User: A phenylalanine sits among leucines and isoleucines on a helical face of my target, the energy transducer TonB from Streptococcus, or possibly one domain of it. How does my minibinder meet that face?

Target: MKNSQTLAAERLQAFEKLDKAEEQKRRLDRFEEDIDYLYDRGLSALRELNYLPLTAKDSQDFYDIMGLVEHSHRLLDLDIQDGQDRLDKERKKLDRQIEIIQGQYRQALEAEDKEAGYGR

Starting binder: SKVDWKKLVNKVLKLLKRVRKVADDDEDISAESFDEIFDIFDEWKDYLTELFDGLEEDVEEIKAKR

Advisor: That phenylalanine is target F31, and it meets binder F41. The binder's second helix runs along the target from K20 to L52, while its first lies against the stretch from I65 to D79. All structures and binding effects here are a model's predictions, with no experiment behind them. Edits are always to the binder, and each variant is compared with the template, the best design so far.

User: Will F38→L with K45→Y let the binder engage the target more strongly?

Advisor: Yes, far more strongly, by prediction, and this becomes the template. L38 keeps the contacts with target Q24, R27 and L28. Y45 gives up a salt bridge to target D34 but still lies against D34, I35 and L38. Elsewhere, binder D39 and D42 gain salt bridges to target R27, and F41 reaches target I80. The helix may seat better, though neither edit can take sole credit.

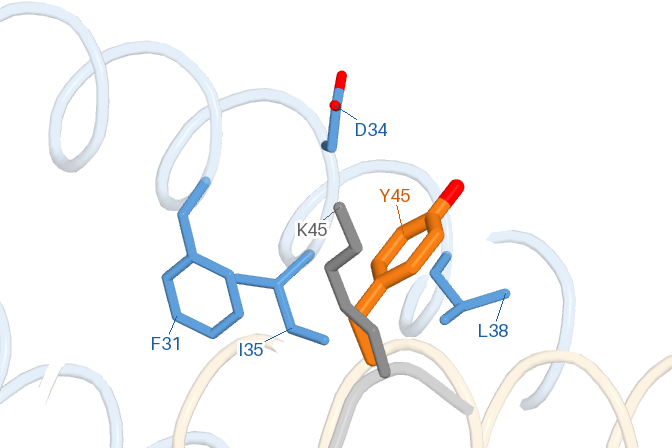
K45→Y, with the old side chain gray, the new one orange, and target F31, D34, I35 and L38 blue. Here and below, any dashes link polar atoms that lie close in one sampled model; the text follows the consensus of the predictions, so the two can differ.

User: Does the K2→W, I29→D variant weaken or strengthen the association?

Advisor: It is predicted to weaken it, so the template stays. W2 finds target L49 and I65, and D29 adds a backbone hydrogen bond to target R86. However, the binder shifts, separating F41 from target I80 and Y45 from target I35, which may outweigh those gains.

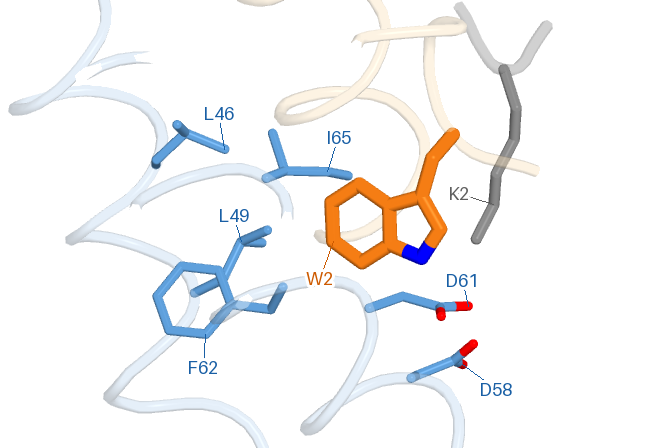
K2→W near target L49, D58, F62 and I65.

User: Verdict on V12→I with F41→A?

Advisor: Severely detrimental in the model, which cannot place the binder reliably. V12 only grazes target S72, whereas F41 nestles among target L28, F31, L76, D79 and I80. Alanine cannot fill that largely hydrophobic space, making it the likelier cause.

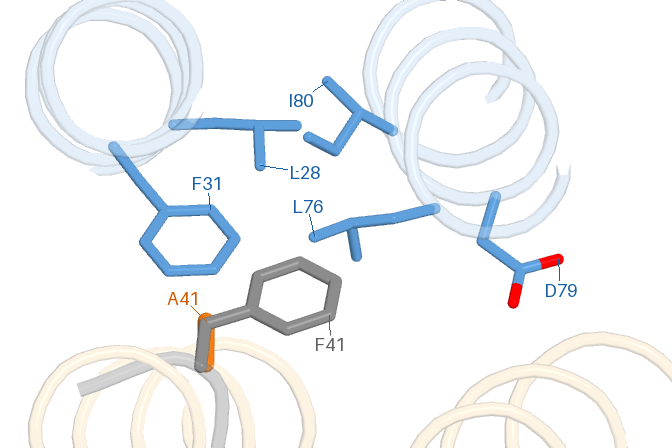
F41→A amid target L28, F31, L76, D79 and I80.

User: Will W44→I with R66→Q tighten the binder's hold?

Advisor: Yes, the predicted gain is large, and both edits enter the template. I44 loses tryptophan's hydrogen bond to target Y39 and only brushes L76, while Q66 makes a new contact with target P53. Binder L48 and F52 gain packing against target I35 and Y39 respectively, so removing the bulky ring may let its neighbours settle.

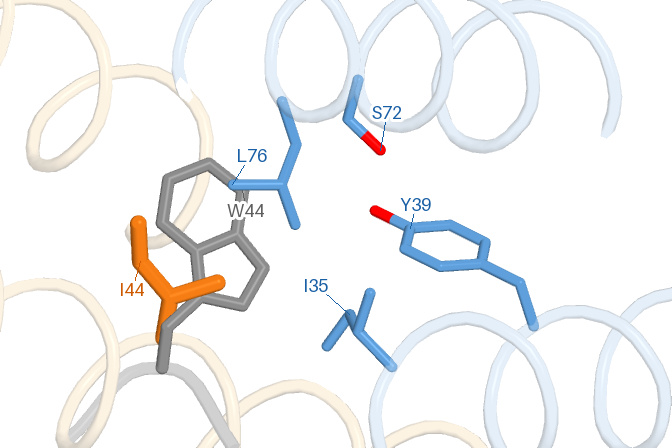
W44→I beside target I35, Y39, S72 and L76.

User: Does D35→E with D39→T weaken or strengthen the association?

Advisor: Neither, as modelled, so neither edit is kept. E35 retains target K20 and Q24 and reaches R27, but approaches the like-charged E23. Binder positions 39 and 42 lose their salt bridges to R27, so the changes plausibly cancel.

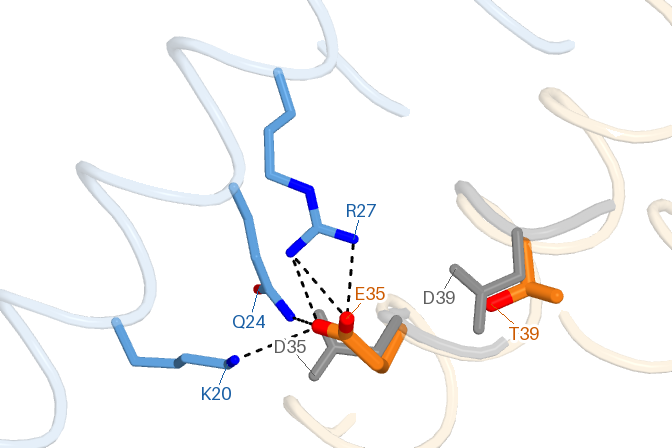
D35→E and D39→T with target K20, Q24 and R27.

User: Verdict on D53→Q with E56→W?

Advisor: Predicted neutral, leaving the template unchanged. The salt bridges to target R41 disappear, and W56 instead rests on target S44, A45 and E48. Packing may compensate for the lost charge pairing.

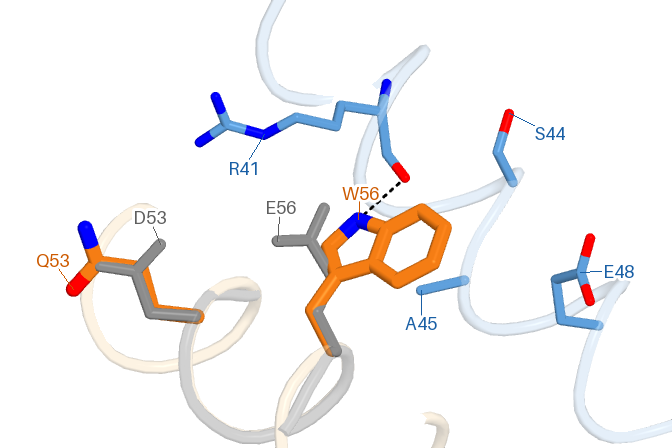
D53→Q and E56→W with target R41, S44, A45 and E48.

User: Will F34→M with T49→V give stronger engagement?

Advisor: No, expected binding is about as strong, and the template stands. Flexible, hydrophobic M34 keeps target Q24 and L87 but loses G83. V49 sits more closely against target L38 than threonine does, while binder L48 loses that contact.

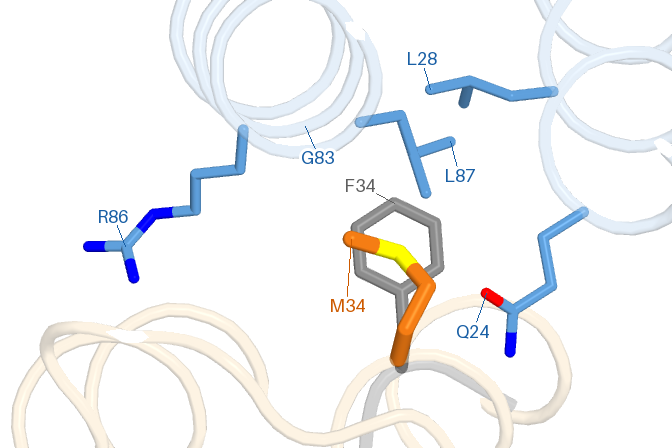
F34→M near target Q24, G83 and L87.

User: Does T49→V with I62→R weaken or strengthen the association?

Advisor: It is computed to do neither and is not carried forward. V49 again meets target L38. R62 keeps target L52 and adds F62 and a salt bridge to D58. The contacts don't explain why these additions bring no benefit.

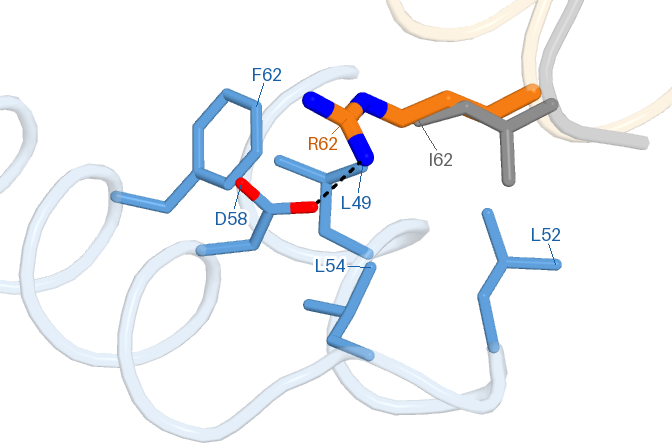
I62→R near target L52, D58 and F62.

User: Verdict on L16→T with I29→S?

Advisor: Neutral, by prediction, so the template stays. T16 loses leucine's packing against target S72 and L76, and S29 only skims target R86. Hydrophobic bulk appears dispensable at both positions.

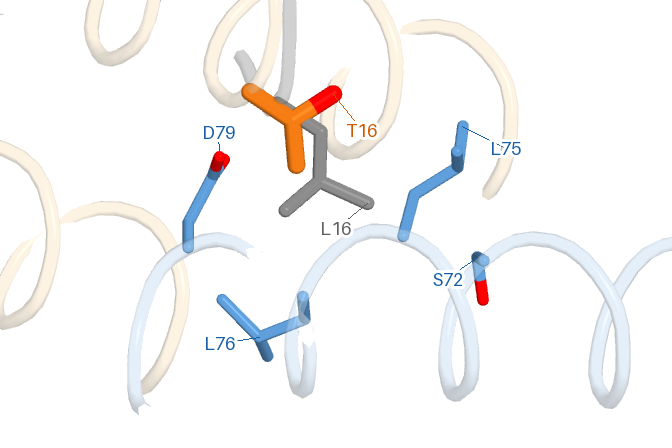
L16→T beside target S72, L75, L76 and D79.

User: Will W5→H, F34→M and L55→I together let the binder engage more strongly?

Advisor: Yes, more strongly in the model, making this the template. H5 adds target F62 to the existing I65 contact, and I55 adds target A45 to L46. M34 again loses target G83. Its earlier neutral showing points toward the other edits, but none is isolated.

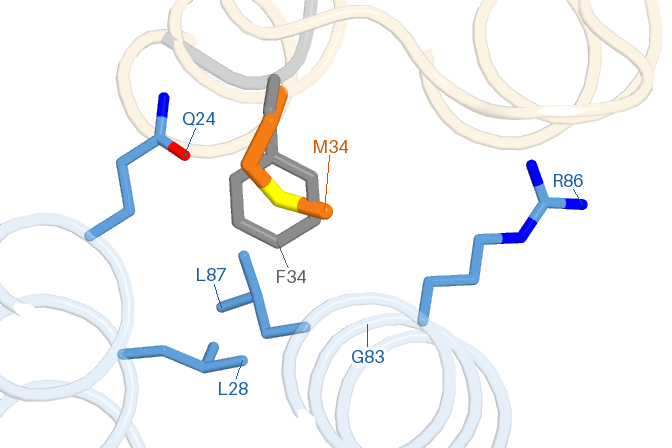
F34→M with target Q24, L28, G83, R86 and L87.

User: Does the I29→L, Y45→K, I55→L variant weaken or strengthen the association?

Advisor: Neither is predicted, and the template holds. L29 still touches target R86. K45 restores the salt bridge to target D34 and exchanges I35 for F31, while L55 exchanges target A45 for F62. These look like even trades.

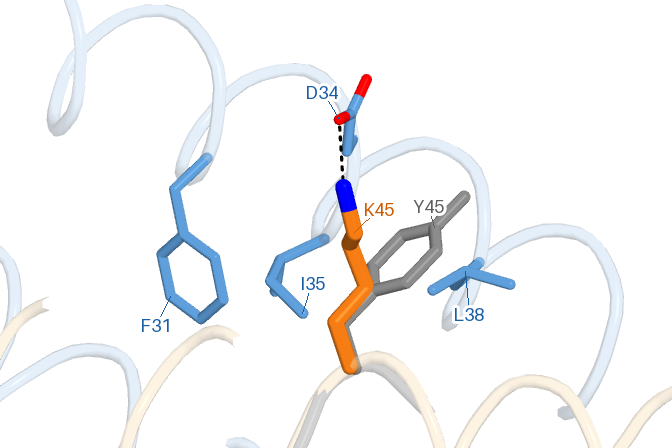
Y45→K beside target F31, D34, I35 and L38.

User: Verdict on H5→E with I62→R?

Advisor: Strongly detrimental, as computed, with no dependable placement of the binder. In the template, H5 lies against target F62 and I65, and I62 against target L52 and P53. Since an earlier variant tolerates R62, suspicion falls on putting glutamate's charge against a hydrophobic patch, or on the combination.

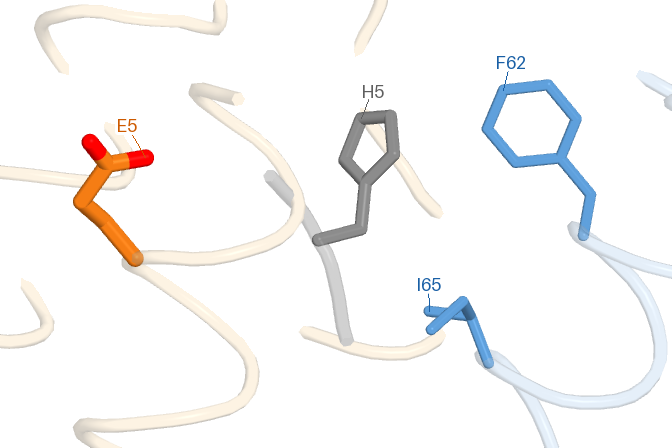
H5→E near target F62 and I65, with the variant laid onto the template's pose.

User: Will just Y45→K and I55→L strengthen engagement?

Advisor: No, predicted strength is about the same, and the template stays. K45 again pairs with target D34, and L55 meets target L46 and F62. Lysine serving about as well as tyrosine hints that L38 matters more to the first variant's gain, though the background differs.

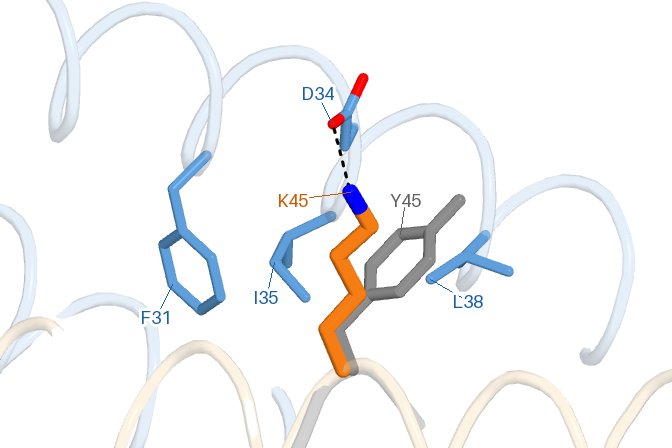
Y45→K with target F31, D34, I35 and L38.

User: Does D39→W with F52→Y weaken or strengthen the association?

Advisor: It weakens it greatly in the prediction, and the binder sits differently. W39 forfeits the salt bridge to target R27. Position 52 leaves target L38, Y39, G42 and V69 to touch L76 and hydrogen-bond with D79. The original pocket may not accommodate a hydroxyl, but the bulky tryptophan could also drive the move.

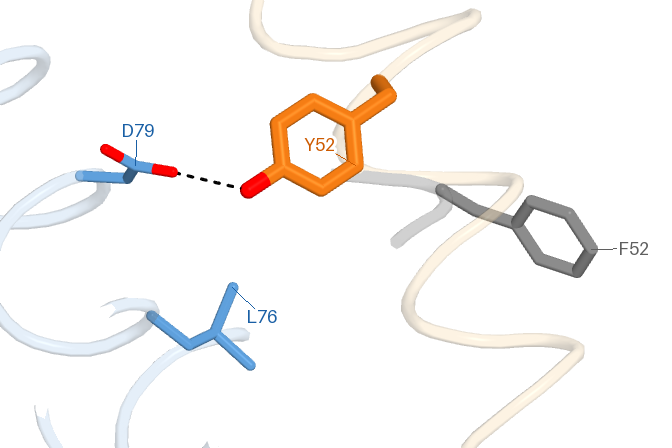
F52→Y near target L76 and D79, with the old binder laid onto the new pose.

User: Verdict on I29→D with Y45→E?

Advisor: Expected to be neutral, and not kept. D29 forms a salt bridge with target R86. E45 touches target F31 but loses I35 and L38 and sits by the negative D34. The loop's gain may offset that repulsion.

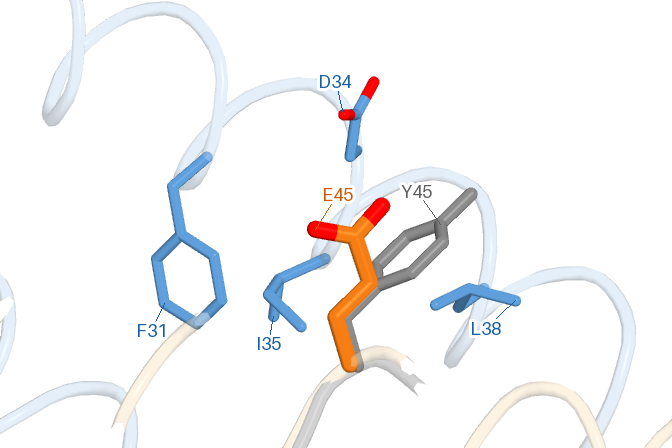
Y45→E beside target F31, D34, I35 and L38.

User: Will D25→E with I29→L make the binder hold more strongly?

Advisor: No, about as strongly, as modelled, so the template remains. Neither acid at position 25 has a lasting target contact, and leucine lies against target R86 much as isoleucine does.

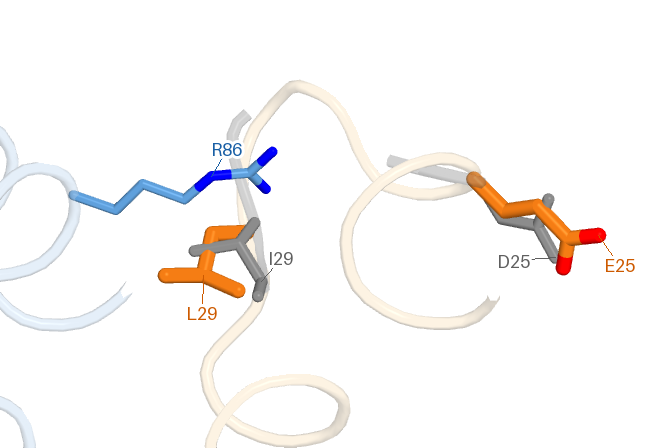
I29→L and D25→E with target R86.

User: Does the V22→A, S33→T, I62→K variant weaken or strengthen the association?

Advisor: It weakens the predicted association and is set aside. Position 22 stays off the interface, and K62 loses isoleucine's packing against target L52 and P53. T33 touches target L49, far from where this end of the helix normally lies, suggesting a displaced binder. Which edit is responsible is unclear.

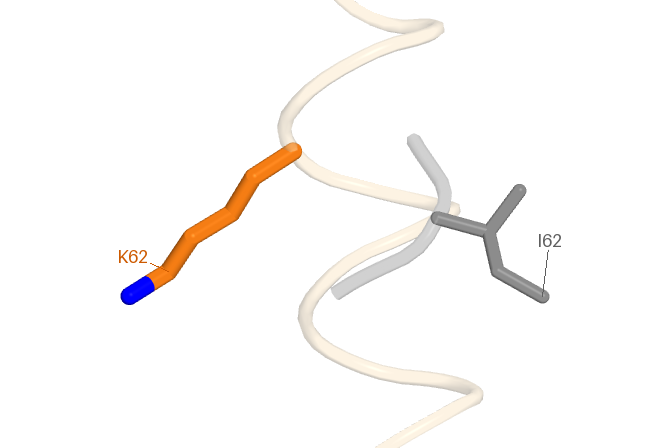
I62→K, with the old binder laid onto the new pose and no target residue near enough to draw.

User: Verdict on A31→D with Y45→E?

Advisor: Highly detrimental, by prediction, with the binder docked differently. Position 31 loses its backbone hydrogen bond to target Q24, and position 45 leaves target D34, I35 and L38. Because E45 is tolerated alongside D29, D31 is the likelier cause, although E45 may cost more without that partner.

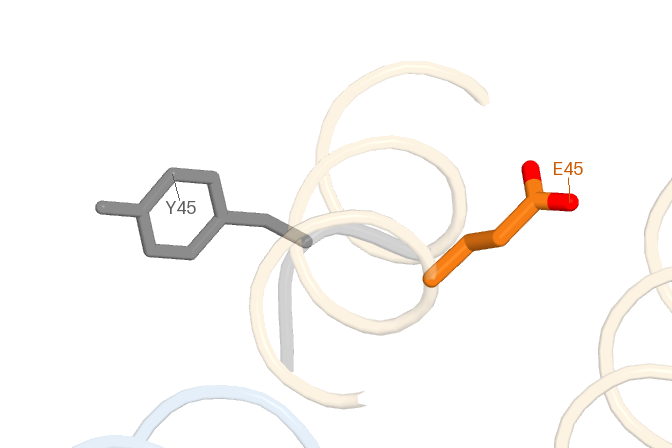
Y45→E, with the old binder laid onto the new pose and no target residue within drawing range.

User: Which design is best overall, and what does this target want?

Advisor: The best carries W5→H, F34→M, F38→L, W44→I, K45→Y, L55→I and R66→Q, and is predicted to bind far better than the start.

Its sequence: SKVDHKKLVNKVLKLLKRVRKVADDDEDISAESMDEILDIFDEIYDYLTELFDGIEEDVEEIKAKQ

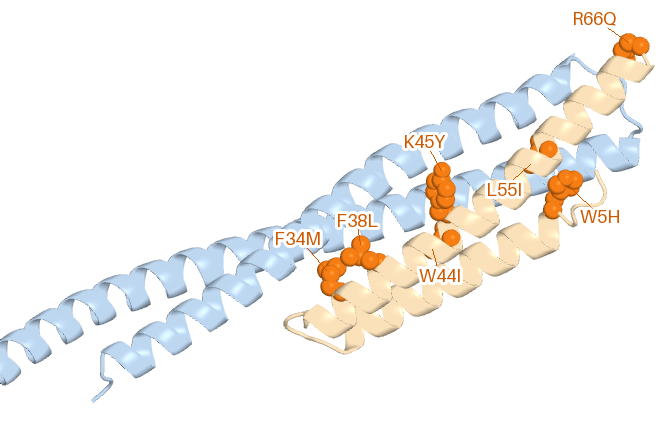
The final complex, with the target pale blue, the binder pale orange, and side chains that differ from the start as orange spheres.

The predictions favor a hydrophobic stripe along the binder's second helix: F41 against target L28, F31, L76 and I80, and F52 against target L38, Y39, G42 and V69, supported by medium-sized aliphatic residues at binder positions 38, 44, 48 and 55. At one end, they favor histidine at 5 against target F62 and I65, and isoleucine at 62 and glutamine at 66 by target P53. At the other, they favor a small residue at 31, with acids at 35, 39 and 42 facing target K20 and R27.

Binder positions 16, 29, 34, 45, 49, 53 and 56 accept alternatives in at least some combinations, and extra salt bridges do not reliably help. The changes to avoid, each inferred from combined edits, are shrinking F41, putting an acid at 5 or 31, and pairing W39 with Y52. W2 with D29, and A22 with T33 and K62, carry smaller but clear predicted costs.